Mutations in a nanobody designed against an Arm DNA-binding domain

A tyrosine on a helix of the target, an Arm DNA-binding domain-containing protein from Bacteroidota, marked the site examined here, with leucine and valine side chains nearby and charged residues around them. The binder was a nanobody (VHH) of 122 residues. All structures and binding outcomes were computed rather than measured.

Target sequence: MLEKSFGLLYYLKQTKNQKNENRYIYLRITVDGERREISTKRQWISDQWNAQLGRTTGISEEAKELHSYLDLVSVKVYRAKTKLLEDNKPVTAENIKDVLIGKDEKKFHHGSISTS

Starting nanobody: DVQLVESGGGSVQAGGSLRLSCAASGRTSSIEIMAWFRQAPGKEREFVVAIDLSDGFTSYADSVKGRFTISVDNAKDTVYLQMNSLKPEDTAVYYCAALALNEETGSFEAYWGLGTQVTVSS

Co-folded model of the target and the binder:
């Protein structure tokens, strides 16, 4: 059995008219070169961000809470990946994102979501 | 808001067992993941185990797999961590965590307990 390439990266994405170095943190999901992104809706100041690690450089309580928050989001992503495997569905970045977002879309739109 | 209260920590000899509890209160219906993290002296806080409350799926760190078991009380917003075959390297403050979905903003929010000390003597 071959293991698919799978990666997660948290990175800072500029908003339009970024003026104060705060940037939104996005999650990038990569599967076999296919990429999808999801907003964490959290912000961090750019000069305190390690882009290689996808983490803050800080040791404050706020930084520690952010890191643990990102870890919990990662758990949810890994659960989405495993759910696709259990359901014999393709593990793609889009499918993982759809599982994560589909719970919100399903509730918001009263139900019908594409079967996979 | 969600509040988390841990209990069950203590001291044991290597090879012993402990059971940690984490009771959640407040807006608990929004919680999707309950988890345990731990932090040993001089180390970063690390993931131990999580359970997805929607379907019971569990994910364990490799270092505890086969020795630790997470479970949920069906009637309560309480999760448990059964820790067996404890080793001195399991010595840490154990933190309960919850990940909740804020459906109005579409973002996840994390909540933390204050932690409970586990000490494993050789």

Residues were numbered sequentially along each chain, without an antibody numbering scheme. Each mutant was made from the best design so far, termed the template, and compared with it. All mutations were in the binder.

1. The predicted effect of E32W with I33N on binding was strongly detrimental. In CDR1 of the template, Glu32 formed a salt bridge with target Lys76, and Ile33 packed against target Val75 and Lys76. The mutant could not be placed reliably on the target. Putting polar asparagine against valine may have been costly, as may the bulk of tryptophan, but the two effects could not be separated.

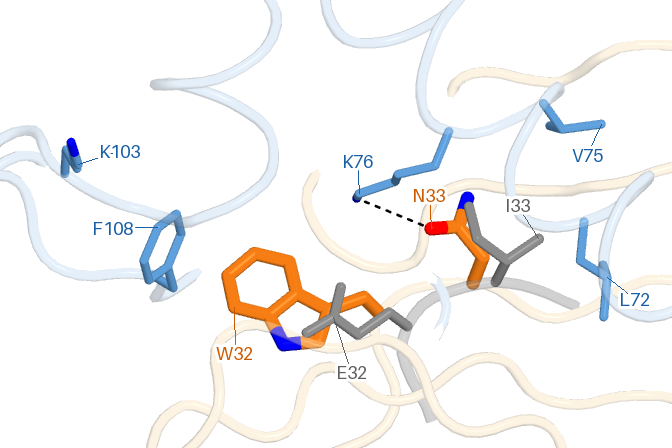
E32W and I33N near target Leu72, Val75 and Lys76, with old side chains in gray, new ones in orange and target residues in blue. These views use one predicted model apiece and draw its polar contacts as dashes; the text counts only contacts that most of the models share.

2. For the L99D variant, binding was predicted to be worse. Leu99 of CDR3 had rested against target Tyr69 and Leu72, whereas the aspartate variant had no dependable pose. A carboxylate on this nonpolar surface would presumably shed water without gaining a charged partner.

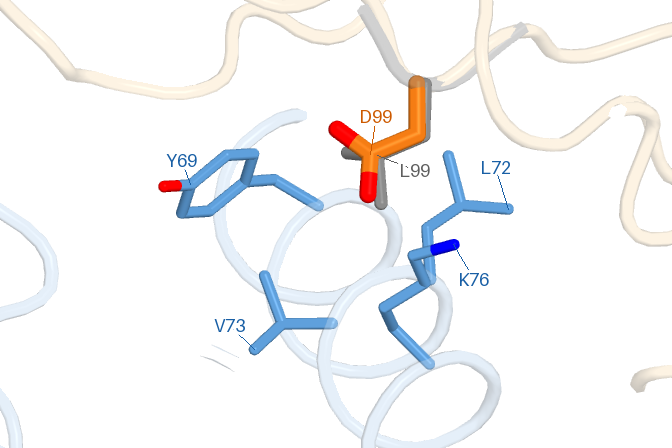
L99D laid onto the template's pose, near target Tyr69, Leu72, Val73 and Lys76.

3. In mutant D55K/F108Y, predicted binding was diminished. Asp55 of CDR2 had paired with target Arg79, while binder Phe108 of CDR3 had packed on target Tyr69 and Val73 and made backbone hydrogen bonds to Arg42 and Tyr69. The mutant's position was uncertain. Repulsion between lysine and arginine was a plausible cause, although the added tyrosine hydroxyl could also have contributed.

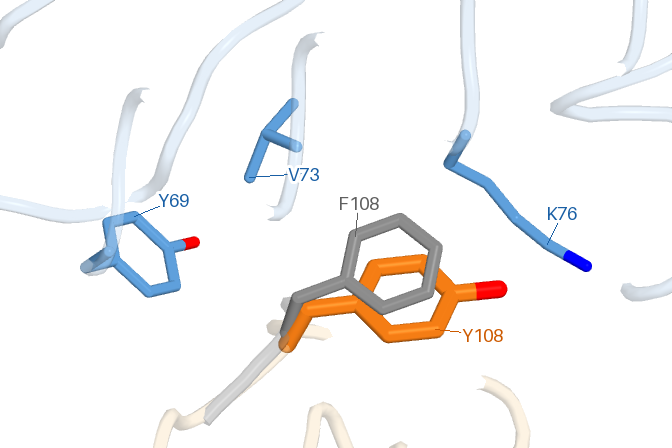
F108Y laid onto the template's pose, near target Tyr69, Val73 and Lys76.

4. Carrying I33F and L101S, the nanobody was expected to bind more weakly than the template. Ile33 had lain against target Val75 and Lys76, and Leu101 of CDR3 had made no consistent contact. No reliable complex emerged. The aromatic ring may have crowded the helix, or serine may have altered the CDR3 loop.

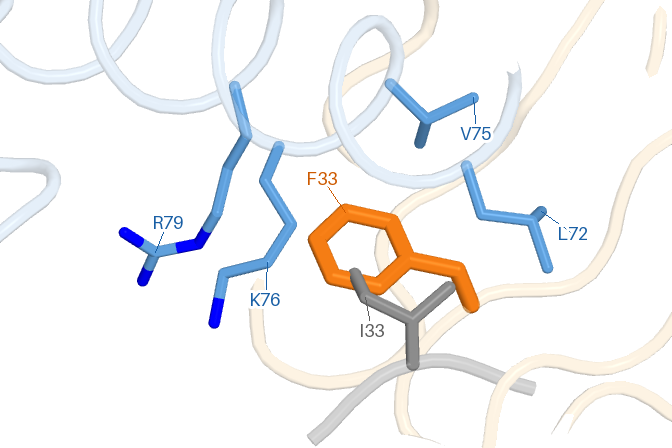
I33F near target Leu72, Val75, Lys76 and Arg79.

5. The computed effect of E32Q on binding was neutral. Glutamine still packed on target Lys76 but, being uncharged, lost the salt bridge. Elsewhere, binder Leu101 reached target Ile101, while Ala50 left target Val75 and Thr105 lost its backbone hydrogen bond to target Lys41. The charge at position 32 appeared dispensable, and the template was kept.

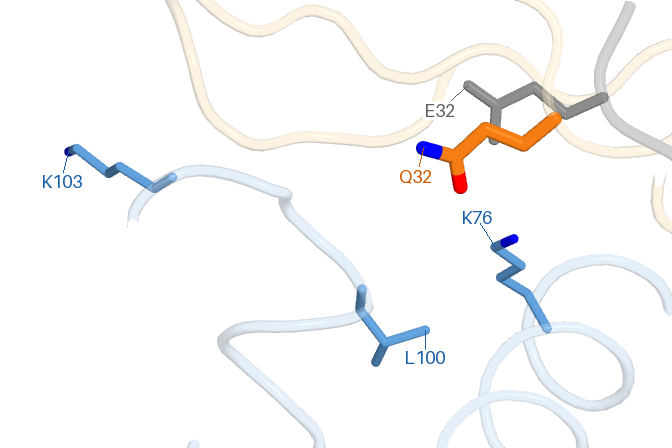
E32Q near target Lys76, Leu100 and Lys103.

6. For the T105R variant, predicted binding was essentially unchanged. Thr105 of CDR3 had made a backbone hydrogen bond to Lys41 in a target loop, which arginine only grazed. That bond probably contributed little, and the mutation was not retained.

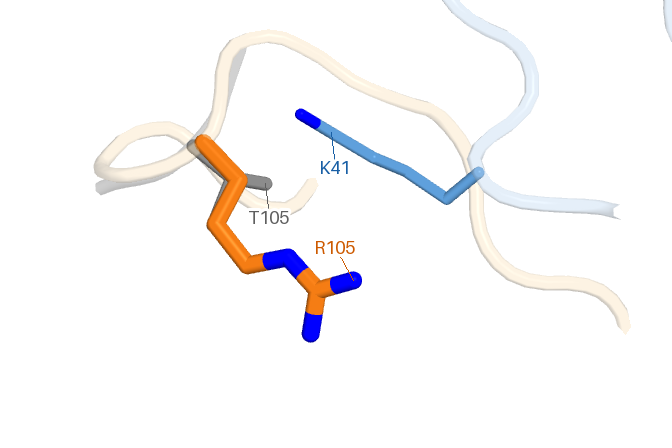
T105R near target Lys41, with the old binder laid onto the new pose.

7. In mutant L99G, modelled binding was diminished. Glycine removed the side chain that had covered target Tyr69 and Leu72, and no trustworthy pose was found. Because this mutation introduced no charge, the result suggested that the leucine itself mattered, through its packing or by steadying CDR3.

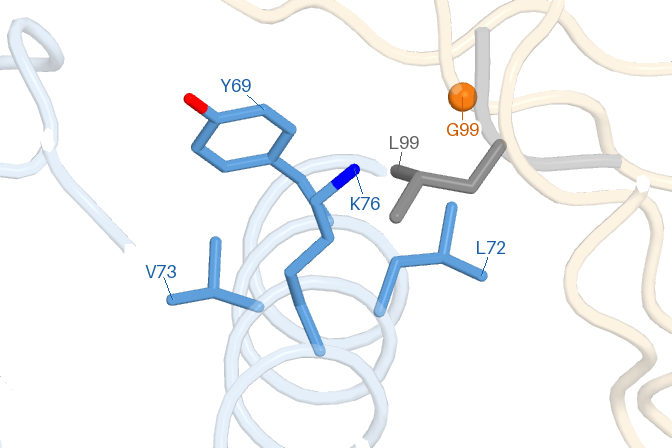
L99G near target Tyr69, Leu72, Val73 and Lys76.

8. Carrying E32D, the nanobody was predicted to bind about as well as the template. The shorter aspartate kept the salt bridge to target Lys76 but no longer packed against it. Together with E32Q, this indicated that position 32 tolerated modest changes in length or charge. Glu32 was kept.

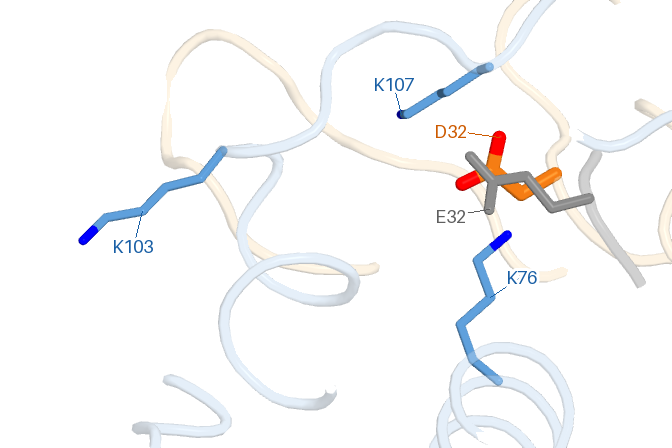
E32D near target Lys76, Lys103 and Lys107.

9. The predicted effect of L101F on binding was favorable. Neither leucine nor phenylalanine touched the target consistently at this CDR3 position. Binder Ala50 lost its packing on target Val75, and binder Leu99 and Phe108 lost theirs on target Tyr69, so the contacts did not explain the gain. This mutant became the template.

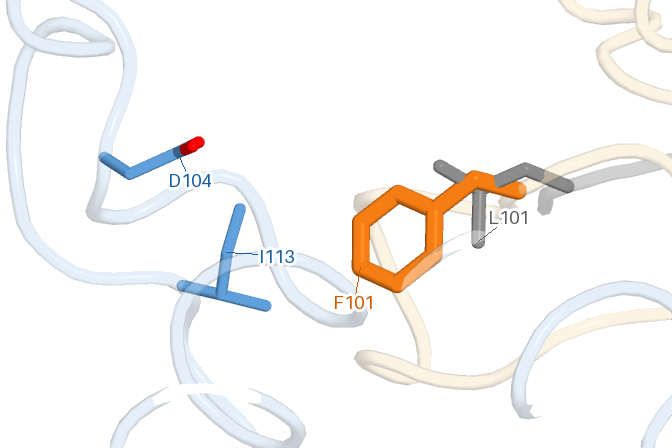
L101F near target Asp104 and Ile113.

10. For the E32P/F57I variant, binding was computed to be worse. Proline only brushed target Lys76, with which Glu32 had formed a salt bridge. In CDR2, Phe57 had packed on target Arg79 and Thr82, but isoleucine reached only Arg79, and the binder shifted on the target. Since E32Q had lost the salt bridge without a predicted penalty, the missing ring or the backbone constraint of proline seemed the likelier cause.

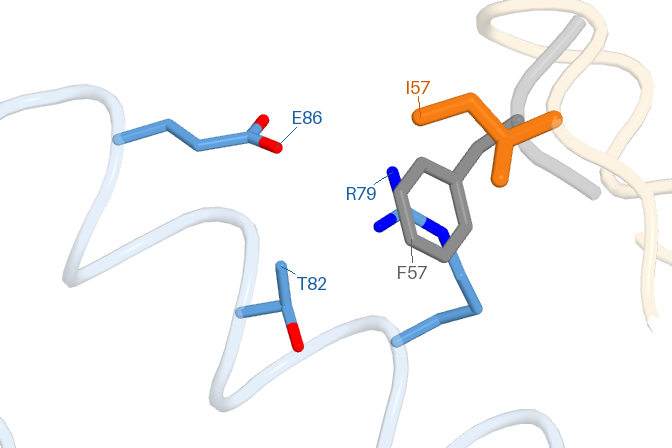
F57I near target Arg79, Thr82 and Glu86.

11. In mutant D52L/L99I, predicted binding was diminished. Asp52 of CDR2 had formed a salt bridge with target Lys76, whereas leucine merely packed on Arg79. Ile99 kept the contact with target Leu72 and added Tyr69. The pose moved, and binder Phe108 regained target Tyr69 but lost Leu100; the Thr105 bond to target Lys41 and the packing of framework Trp112 on target Leu72 also disappeared. Removing an acid beside basic residues may have been responsible, although the different branching of isoleucine could not be excluded.

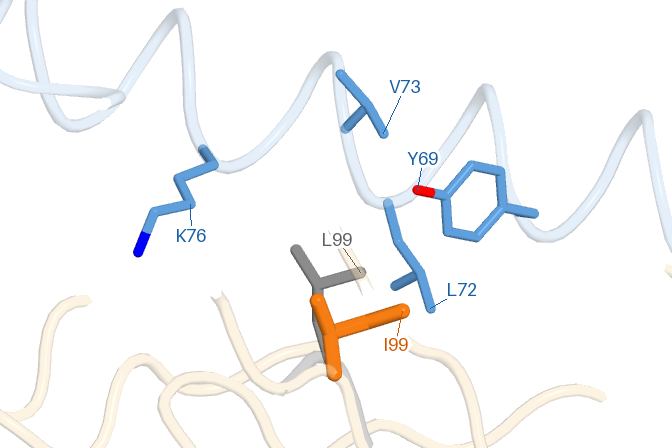
L99I near target Tyr69, Leu72, Val73 and Lys76.

12. Carrying S107Y and F108T, the nanobody was expected to bind far more weakly than the template. Ser107 of CDR3 had touched target Lys41, and binder Phe108 had packed on target Lys76 and Leu100, with a backbone hydrogen bond to Tyr69. The mutant had no well-defined placement. Threonine probably could not fill the space left by the ring, though the large tyrosine next to it may also have interfered.

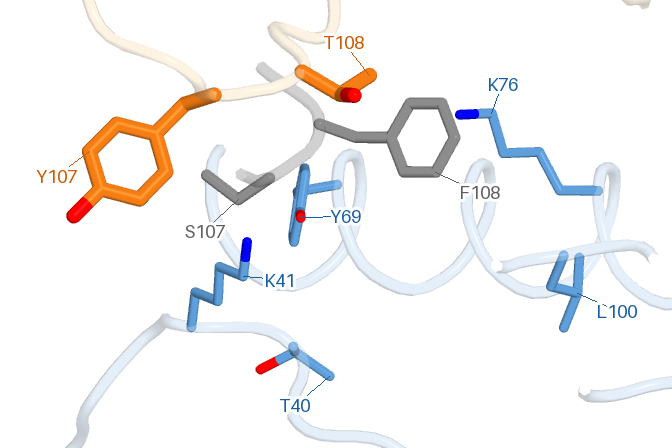
S107Y and F108T near target Lys41, Tyr69, Lys76 and Leu100.

13. The modelled effect of A110L on binding was strongly favorable. Ala110 of CDR3 had touched only target Tyr69, while leucine covered both Ser68 and Tyr69. The binder settled into a new pose, in which framework Phe47 gained target Asp71 and Leu72 and Ala50 returned to target Val75. Binder Thr105 and Ser107 lost their contacts with target Lys41, and binder Phe108 lost its backbone bond to target Tyr69. The larger nonpolar side chain apparently seated the nanobody more fully along the helix, outweighing these losses. A110L joined L101F in the template.

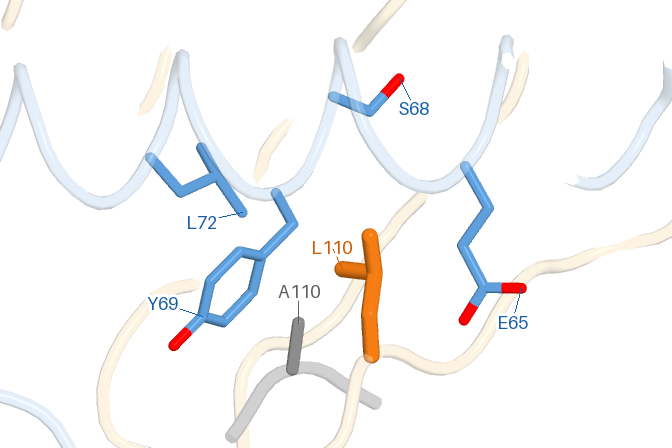
A110L near target Glu65, Ser68, Tyr69 and Leu72.

14. For the F57N variant, predicted binding was much worse. In the new template, Phe57 spanned target Val75, Tyr78, Arg79 and Thr82, whereas asparagine made no stable contact. As the pose shifted, binder Ser107 regained target Lys41, but Phe47 left target Asp71, and Asp52 and Ser54 lost their salt bridge and hydrogen bond, respectively, to target Arg79. The ring thus appeared to support the polar contacts around it as well as covering the helix.

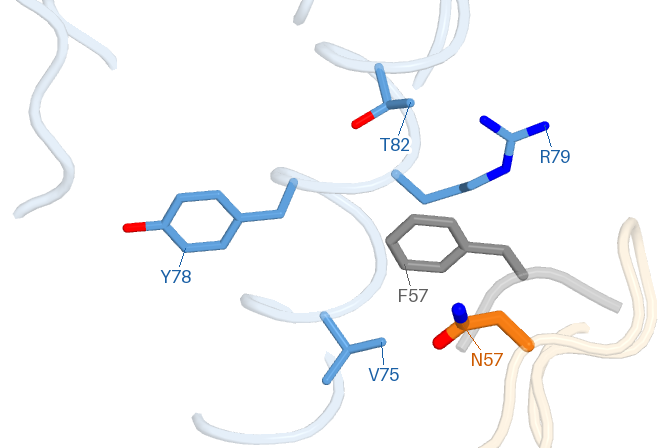
F57N near target Val75, Tyr78, Arg79 and Thr82.

15. In mutant F57L, computed binding was greatly diminished. Of the surface covered by Phe57, leucine retained only target Arg79, and the binder again moved. Binder Glu32, Glu44 and Phe101 gained packing on target Lys76, Lys64 and Ile101, respectively, but framework Phe37 and Phe47 left target Asp71, and Ala50 left target Val75. Hydrophobicity alone seemed insufficient here, as all the replacements tried lacked the broad, flat face of phenylalanine.

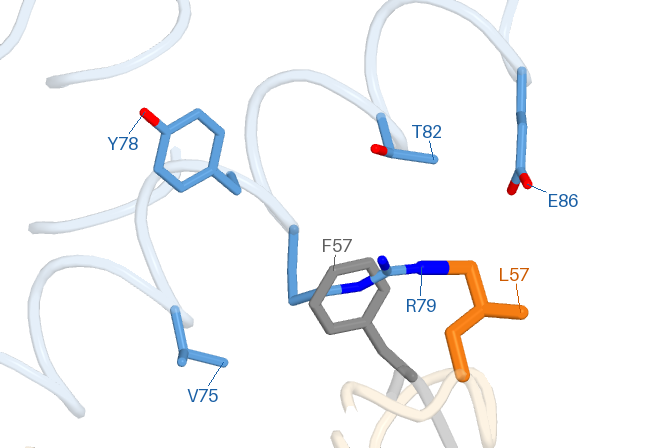
F57L near target Val75, Tyr78, Arg79 and Thr82.

16. Carrying D52E and G106T, the nanobody was predicted to bind more strongly than the template. Asp52 had packed and paired with target Arg79; the longer glutamate kept the packing and formed its salt bridge with Lys76 instead. Gly106 of CDR3 had only skimmed target Gly111 and Ser112, whereas threonine hydrogen-bonded to target Lys41, partly through the backbone, and packed on Lys106. Binder Phe101 and Glu103 also engaged target Lys106, by packing and a salt bridge respectively, and binder Phe108 met the target's own Phe108. The longer acid and the new hydroxyl both plausibly suited these basic surroundings, but neither was tested alone. Both entered the template.

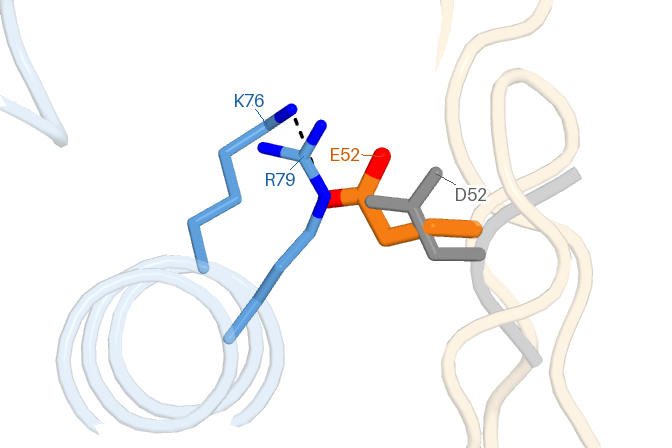
D52E near target Lys76 and Arg79.

17. The predicted effect of L99Y on binding was detrimental. Tyrosine kept the contacts of Leu99 with target Tyr69 and Leu72 and extended to Lys76. However, the salt bridges from binder Glu32 to target Lys107 and from binder Glu103 to target Lys106 were lost, as was the backbone bond from Thr106 to target Lys41. The larger ring may have displaced the neighboring loops, so Leu99 was kept.

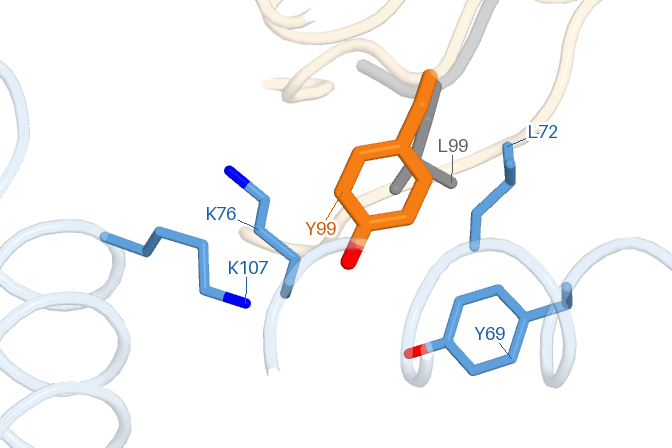
L99Y near target Tyr69, Leu72, Lys76 and Lys107.

The best design was mutant 16, which carried D52E, L101F, G106T and A110L. Its interface was modelled with confidence, and its predicted binding was far better than that of the starting nanobody.

Final nanobody: DVQLVESGGGSVQAGGSLRLSCAASGRTSSIEIMAWFRQAPGKEREFVVAIELSDGFTSYADSVKGRFTISVDNAKDTVYLQMNSLKPEDTAVYYCAALAFNEETTSFELYWGLGTQVTVSS

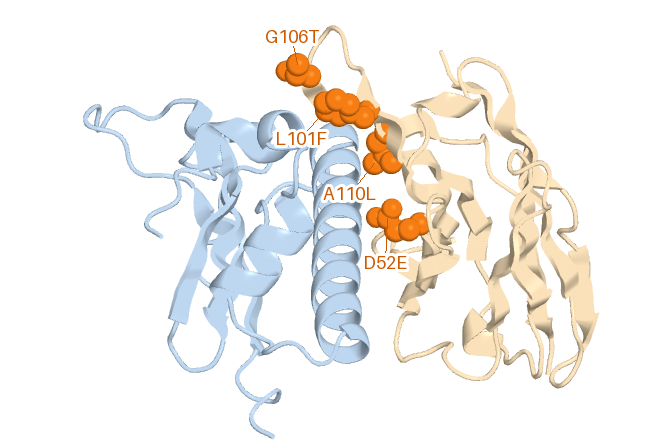
The final complex, with the target in pale blue, the binder in pale orange and side chains that differ from the start as orange spheres.

Overall, the predictions favored close-fitting nonpolar coverage of the target's helical surface from Ser68 to Thr82. This meant leucine rather than alanine at binder position 110, against target Ser68 and Tyr69; leucine at 99, against Tyr69 and Leu72; and phenylalanine at 57, across Val75, Tyr78, Arg79 and Thr82. Binder Ile33, Phe37, Phe47 and Phe108 completed this surface, although none was varied alone. Phenylalanine was also preferred at 101, for reasons that remained unclear.

Around that core, the favored design placed acids at binder positions 52, 55 and 103, facing target Lys76, Arg79 and Lys106, and a threonine at 106 bonded to target Lys41. Positions 32 and 105 tolerated the single mutations tried. The predictions argued against a smaller, nonaromatic residue at 57 and against aspartate, glycine or tyrosine at 99. With less certainty, because the mutations came in pairs, they also disfavored removing the acids at 52 and 55 or replacing binder Ile33 and Phe108.